A glutamate on a helix of the target, a DUF4440 domain-containing protein from Sphingomonadales, lies where all three CDR loops of the starting nanobody meet. Every structure and binding outcome described here is computed, not measured.

Target sequence: MDAALAGFTEAMDRCWLEQRFGDLAAYLAEDVVMVAPGGSQRISGLDAAIESYRAFMRRSEIRAFRAFDHIVTERGPAAVIEYGWHMAWADGDGEHEANGREILALARRDAGWRVIWRMQLTA

Starting nanobody: EVQLVESGGGLVQTGGSLRLSCTASGSSISEYSMGWYRQVPGTQYELVAGISTEGSTFYEDSVKGRFTISRDNAKNTLYLQMNSLKPEDTGMYYCAGLFAFPAPLSWGQGTQVTVSS

Structure prediction before any mutation:
Amino acid sequence: MDAALAGFTEAMDRCWLEQRFGDLAAYLAEDVVMVAPGGSQRISGLDAAIESYRAFMRRSEIRAFRAFDHIVTERGPAAVIEYGWHMAWADGDGEHEANGREILALARRDAGWRVIWRMQLTA
Amino acid sequence: EVQLVESGGGLVQTGGSLRLSCTASGSSISEYSMGWYRQVPGTQYELVAGISTEGSTFYEDSVKGRFTISRDNAKNTLYLQMNSLKPEDTGMYYCAGLFAFPAPLSWGQGTQVTVSS
């Protein structure tokens, strides 16, 4: 396994958790596709993807975030990372808590691995 | 508890124009990054245009230069100006917020855009 894939999702999650949204460009492809839970909503492109993280964090105060049970599958210039997550947060509507899984498809680019496709599943 | 009502769709010939509106009630859209989504039946909702709370805009490649998203916070309304329409722009159009994480999105009924050749 390429050593750059170890800790990839942790480093990416620190970017949005610490509100360093521009740094997400080191992890997301220019043409990234993000698919909402249940497959109902799709956002394409780096700027839209970064804004979706920024918009969530603008409205939300994170109480807890945990990611676990990472599975990395590498196939030459392609990889898939799957992991579970738990998040607790507050917003104007009160306190919330959710569990889910995230599936990332990655491609190796000149400057390193980049997420080209992301889907979330919620329990 | 934001309610969103889309309007302004219709039947138009190739090359025509439409202006879509999305009026919100219950909460101010000025606090949200908003977008227009398009669905062809049996497919996912695709974001075609988005606007941040600060006014930055982003567009799907297929609509760049033809569509313009804007909003009027005083009227609590989001707009999509659609010019040089093509048959592939046909679909049901919805407005909604942008989310990176799972939160249920409430869709209104949408507004149908049909572009004939």

Numbering is sequential along each chain, not by an antibody scheme, and residues belong to the binder unless marked as the target's. The glutamate, target E51, initially touches binder S33, S52, F58 and L98. The framework backbone pairs with target S40 and R42, while CDR3 reaches toward target W16 and F56.

Step 1 makes P102->F and L105->I in CDR3, and computed binding goes up. The proline only grazes the target, whereas F102 settles against target F56, W85, M87 and W89. Neither residue at 105 holds a steady contact. Filling the hydrophobic pocket probably explains the gain, although the mutations are not tested separately. Both carry forward.

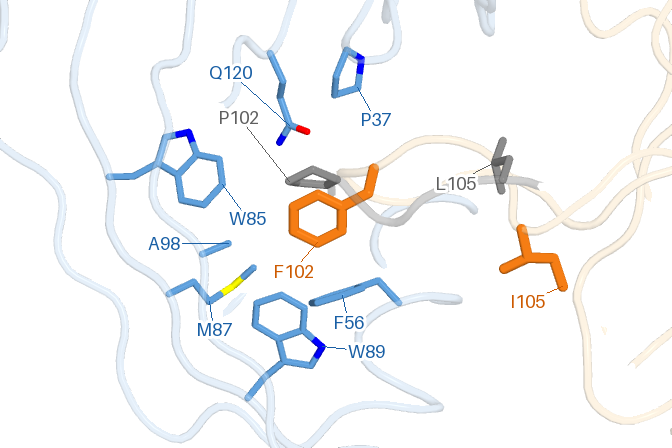
P102->F and L105->I, with old side chains in gray, new ones in orange, and target residues including F56, W85 and W89 in blue. These views use one predicted model apiece and draw its polar contacts as dashes; the description keeps to bonds found in a majority of the models.

Step 2, Y32->E in CDR1, is predicted to strengthen binding. The tyrosine rests on target R59, which the glutamate scarcely reaches. A negative charge near the arginine may help, but no salt bridge appears, so the contacts leave the gain unexplained. E32 joins the incumbent, the best design so far.

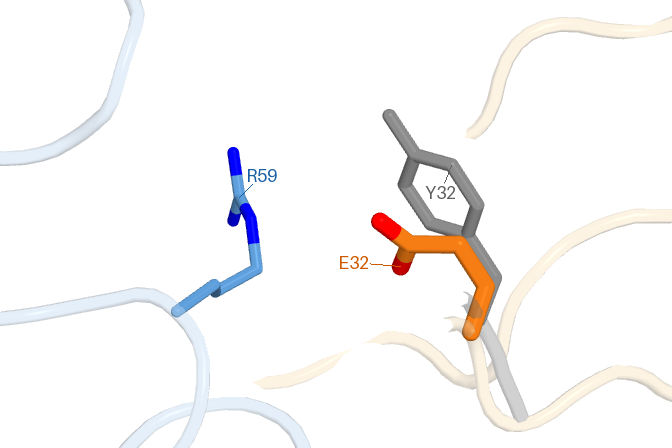
Y32->E beside target R59.

Step 3 pairs F58->L in CDR2 with F99->L in CDR3 and is strongly disfavored by the calculation. L58 keeps target A48 and E51 but loses target D47. F99 lies against target M34, V35, A36, R42 and I43, whereas L99 makes only glancing contacts. Leucine seems too small to replace one or both rings, and the phenylalanines stay.

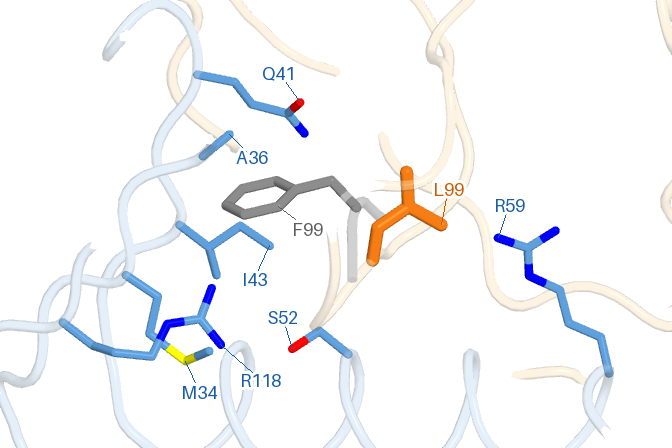
F99->L with target M34, A36 and I43.

With S52->Y and T53->Y in CDR2, step 4 sends computed binding sharply down. Binder Y53 preserves the threonine's hydrogen bond and packing with target R58, but Y52 nearly loses touch with target E51. S33 and E54 also lose their polar links to target R58, suggesting that the added bulk displaces neighbors. Neither mutation is kept.

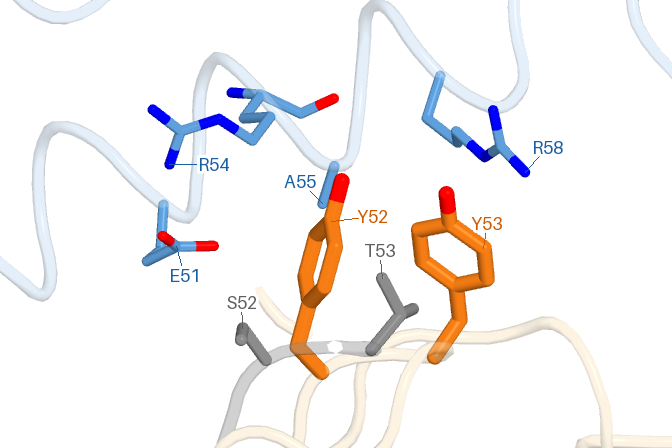
S52->Y and T53->Y with target E51, R54, A55 and R58.

Step 5 tries S52->Y alone, which is predicted to weaken binding greatly. The serine sits against target E51, while the variant cannot be placed reliably on the target. This tyrosine is thus damaging by itself, plausibly for lack of room beside the helix.

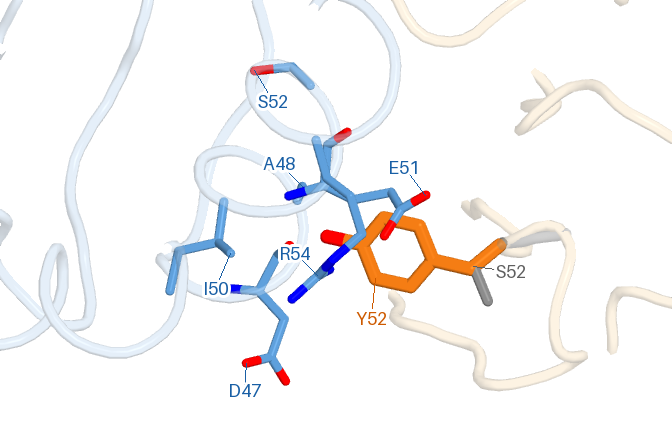
S52->Y overlaid on the incumbent's pose, with target A48, E51 and R54.

Step 6 introduces S33->K in CDR1, and computed binding falls steeply. The serine hydrogen-bonds to target E51 and R58. Lysine might seem a natural partner for the glutamate, but no dependable pose emerges. Its length may be unsuited to a space that a short hydroxyl fits, and S33 remains.

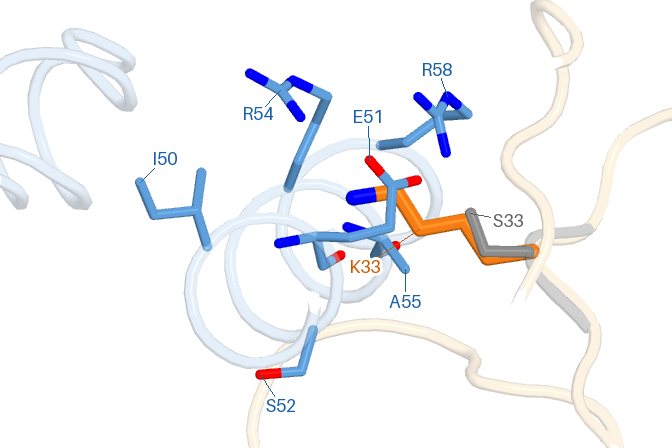
S33->K overlaid on the incumbent's pose, with target E51, A55 and R58.

Step 7, F101->N in CDR3, is favored by the calculation. The phenylalanine lies against target W16, Y53, F56, M87 and Q120. Asparagine keeps the contact with target Y53 and adds hydrogen bonds to target S52 and R118, while binder F102 takes over the contact with target W16. This spot apparently rewards polar partners despite its aromatic surroundings. N101 is carried forward.

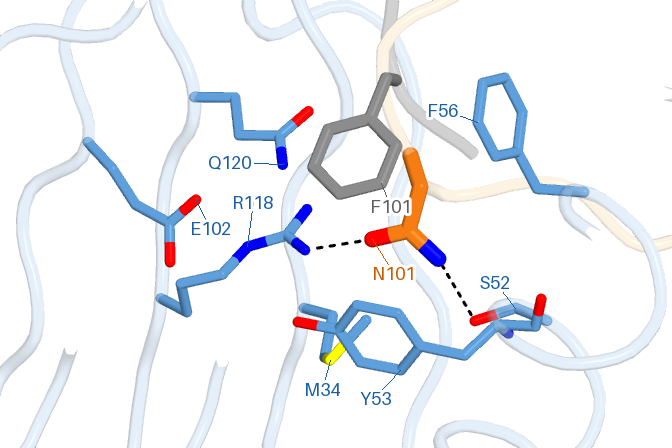
F101->N with target S52, Y53, F56 and R118.

In step 8, L98->R in CDR3 lowers computed binding substantially. Leucine rests on target E51 and S52. Arginine instead forms a salt bridge with target D93 and comes close to the like charge of target R59, and the pose shifts. The new ion pair seems not to repay that disruption, so leucine stays.

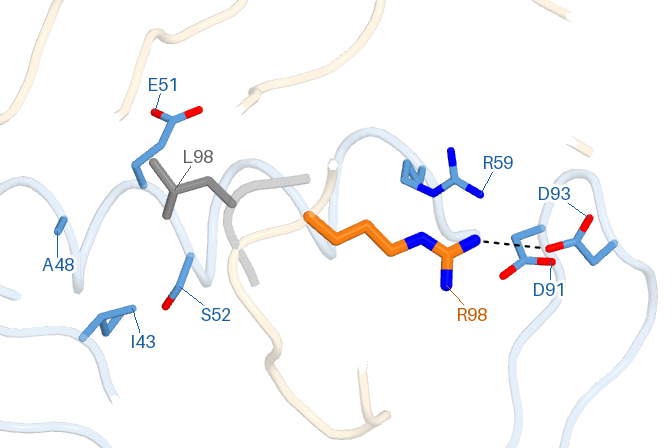
L98->R with target E51, S52, R59 and D93.

Step 9 combines S33->N, F58->Y and A100->G across the three CDRs and is heavily disfavored by the calculation. In the incumbent, S33 and F58 both meet target E51, while A100 touches target I43 and hydrogen-bonds through its backbone to target R118. The variant has no trustworthy pose, so no single mutation can be blamed. All are dropped.

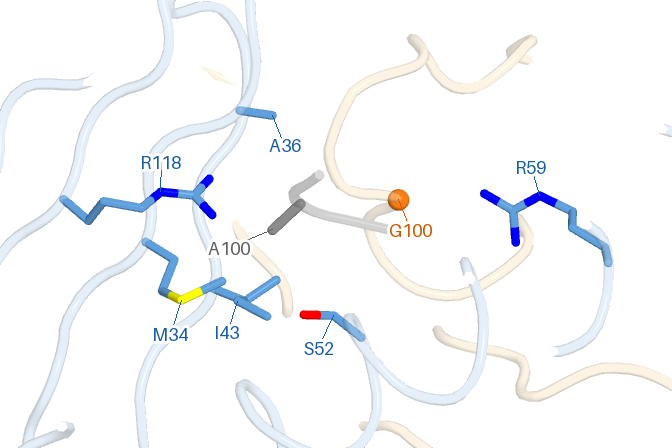
A100->G overlaid on the incumbent's pose, with target M34, I43 and R118.

Step 10, A100->Y in CDR3, is predicted to weaken binding. Tyrosine gives up the alanine's contacts with target I43 and R118 and finds no lasting replacement. Neighboring N101 also loses its hydrogen bond to target S52. The ring probably does not fit here, and alanine is retained.

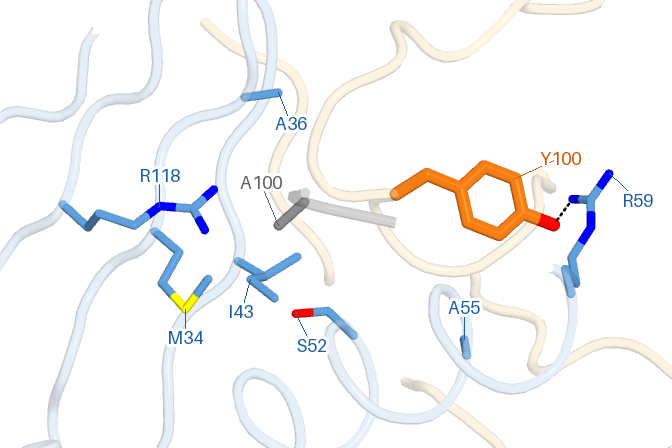
A100->Y with target I43, S52 and R118.

Step 11 makes S33->Y in CDR1 and I105->T in CDR3, and computed binding drops markedly. Y33 lies along target E51, R54 and A55 without the serine's hydrogen bonds. T105 hydrogen-bonds to target Q41, which isoleucine simply touches. The lost bonds at 33 are a plausible cause, though the pairing leaves this open. The incumbent stands.

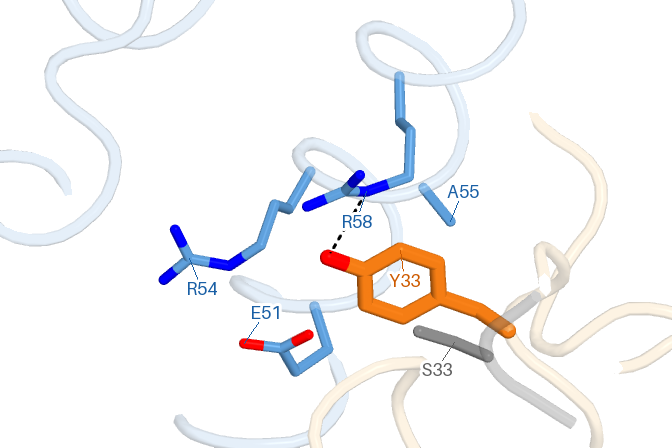
S33->Y with target E51, R54, A55 and R58.

S33->N and S52->N, in step 12, are predicted to weaken binding considerably. N33 still hydrogen-bonds to target E51, though no longer to target R58, and N52 still touches the glutamate. L98 loses contact with target S52. Even modest enlargement of this serine pair appears to disturb the fit, and neither change is adopted.

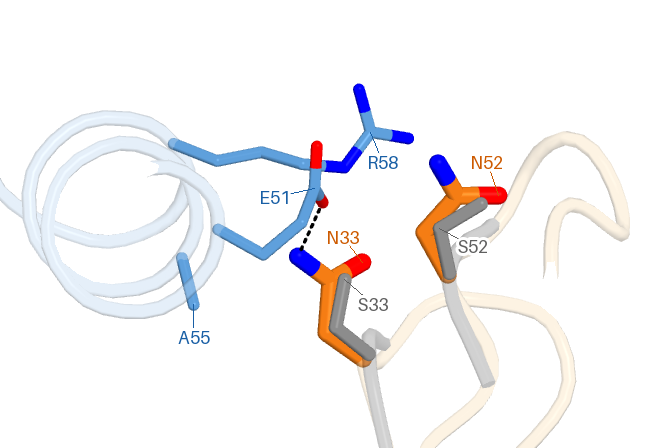
S33->N and S52->N with target E51, A55 and R58.

Step 13 tests S33->T with L98->V, and computed binding goes down. Both positions let go of target E51, with T33 touching target A55 and V98 keeping only target S52. Salt bridges appear from E32 to target R59 and from E54 to target R58, but they apparently fail to compensate. The incumbent is unchanged.

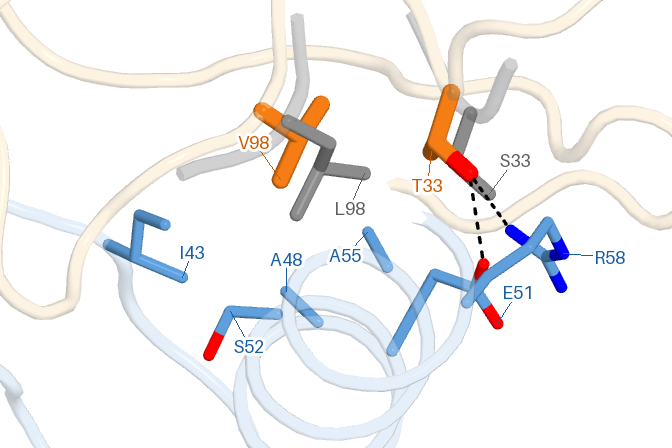
S33->T and L98->V with target E51, S52 and A55.

Step 14, S33->R, is strongly disfavored by the calculation. As with lysine, the serine that bonds to target E51 and R58 gives way to a long cation, and no reliable pose results. Crowding, perhaps with repulsion from target R58, is a reasonable inference.

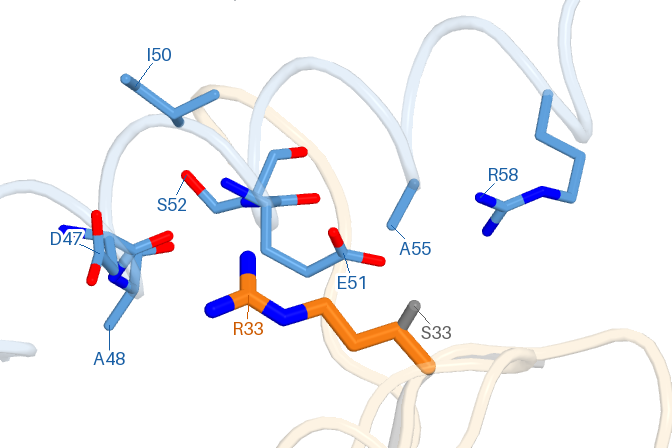
S33->R overlaid on the incumbent's pose, with target E51, A55 and R58.

At step 15, L98->N brings a large fall in computed binding. Asparagine is close to leucine in size, yet it loses the contacts with target E51 and S52 and forms no stable new ones. Taken with the arginine and valine variants, this suggests that both leucine's reach and its nonpolar surface matter. L98 stays.

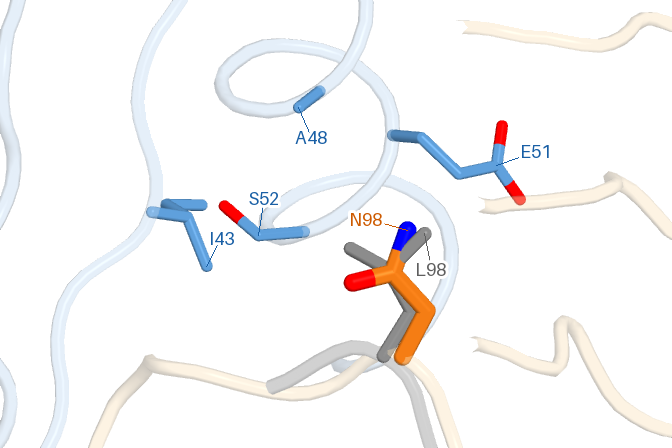
L98->N with target I43, A48, E51 and S52.

Step 16 combines T53->S in CDR2 with N101->H and I105->P in CDR3 and is predicted to strengthen binding. Histidine keeps the hydrogen bonds to target S52 and R118, and its packing extends beyond target Y53 to target S52 and F56. Binder S53 and P105 touch target R58 and Q41 respectively, as their predecessors do, and framework Y37 gains a hydrogen bond to target Q41. This step alone cannot apportion the credit, and all three mutations enter the incumbent.

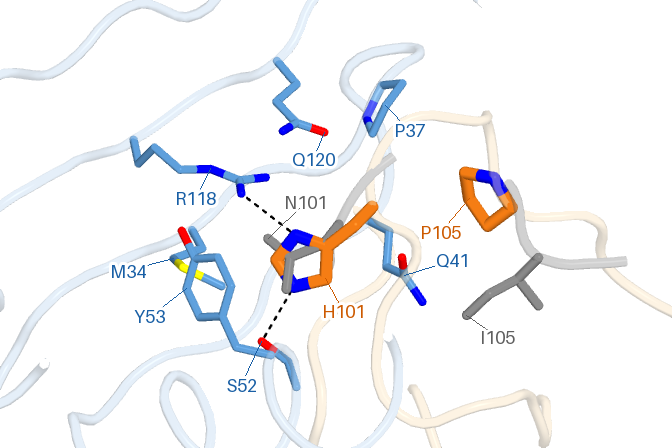
N101->H and I105->P with target Q41, S52, Y53 and R118.

Step 17 makes S52->K in CDR2 and P104->S in CDR3, and computed binding declines. Lysine still touches target E51, but S104 only brushes target P37, on which the proline rests. Y37 also parts from target Q41 and I43. A looser loop or the extra bulk at 52 could be responsible, and both mutations are discarded.

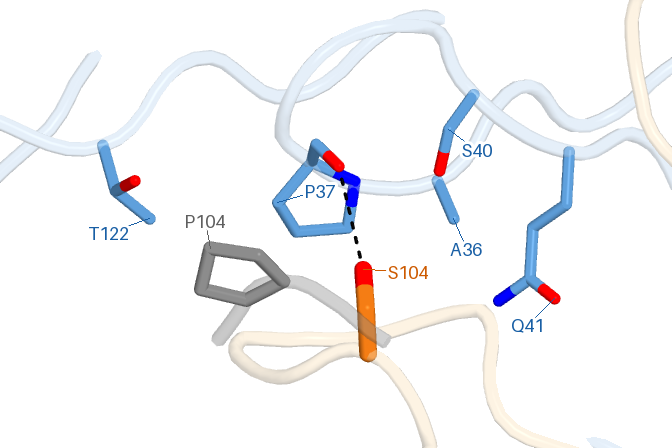
P104->S with target P37, S40 and Q41.

Step 18, the reversion H101->N, is predicted to weaken binding sharply. Asparagine still hydrogen-bonds to target S52 and R118 but loses the packing against target S52 and F56, and Y37 loses its hold on target Q41 and I43. This isolates the value of histidine in the incumbent, probably as a ring that also makes polar bonds. H101 is kept.

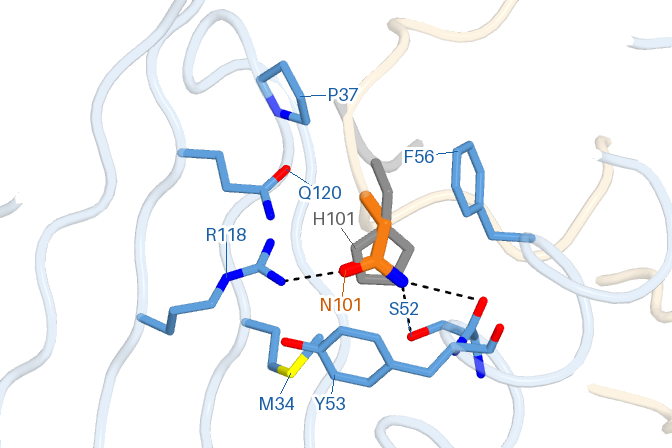
H101->N with target S52, Y53, F56 and R118.

In step 19, F102->Y in CDR3 takes computed binding far down. Tyrosine keeps much of the pocket and the backbone hydrogen bond to target Q120, but loses target F65 and W89. Its hydroxyl finds no hydrogen-bond partner on the target and is likely costly to bury among nonpolar residues. Phenylalanine remains.

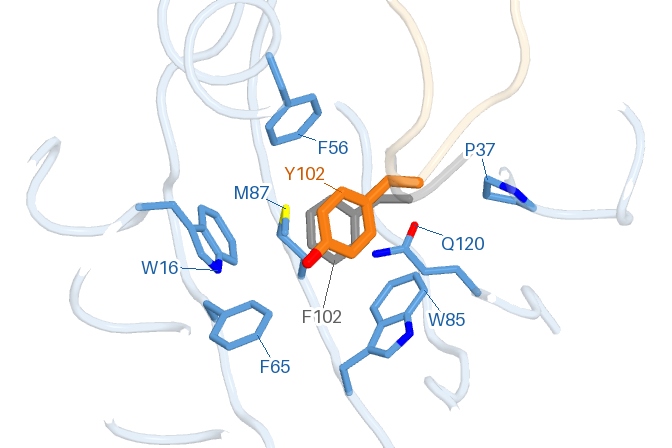
F102->Y with target W16, F56, F65, W85 and M87.

The best design overall is the incumbent from step 16, carrying Y32->E, T53->S, F101->H, P102->F and L105->P relative to the start. Its computed binding is far stronger than the starting nanobody's, and its interface is predicted with confidence.

Final design: EVQLVESGGGLVQTGGSLRLSCTASGSSISEESMGWYRQVPGTQYELVAGISSEGSTFYEDSVKGRFTISRDNAKNTLYLQMNSLKPEDTGMYYCAGLFAHFAPPSWGQGTQVTVSS

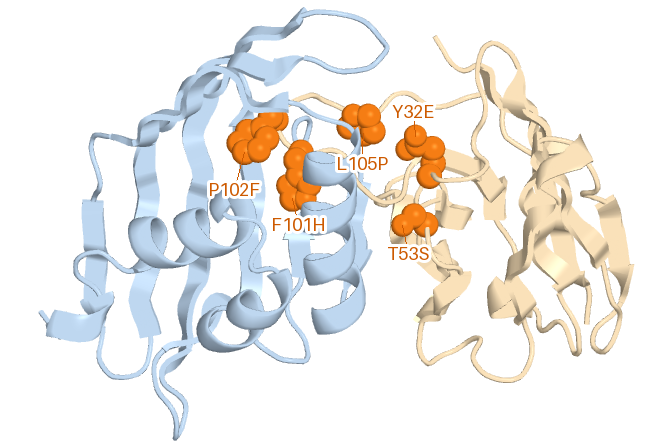
The final complex, with the target in pale blue, the binder in pale orange and side chains that differ from the start as orange spheres.

Against this target, the predictions favor a CDR3 that places phenylalanine at 102 in the pocket lined by target W16, F56, F65, W85, M87 and W89. Beside it, position 101 does best with histidine, which both packs and hydrogen-bonds to target S52 and R118. Leucine suits 98 and a small alanine suits 100. Phenylalanines at 58 and 99 and proline at 104 supply further packing, although their support comes only from combined mutations. Glutamate is preferred to tyrosine at 32. The framework contributes backbone pairing from Y45 and L47 to target R42, along with contacts from Y37 and W107 to target Q41.

Around target E51, the predictions favor small serines at binder positions 33 and 52, as every variant with a larger residue at either fares worse. They argue against reaching for that glutamate with lysine or arginine, and against a polar or charged residue at 98, a bulky ring at 100 or a hydroxyl on the ring at 102.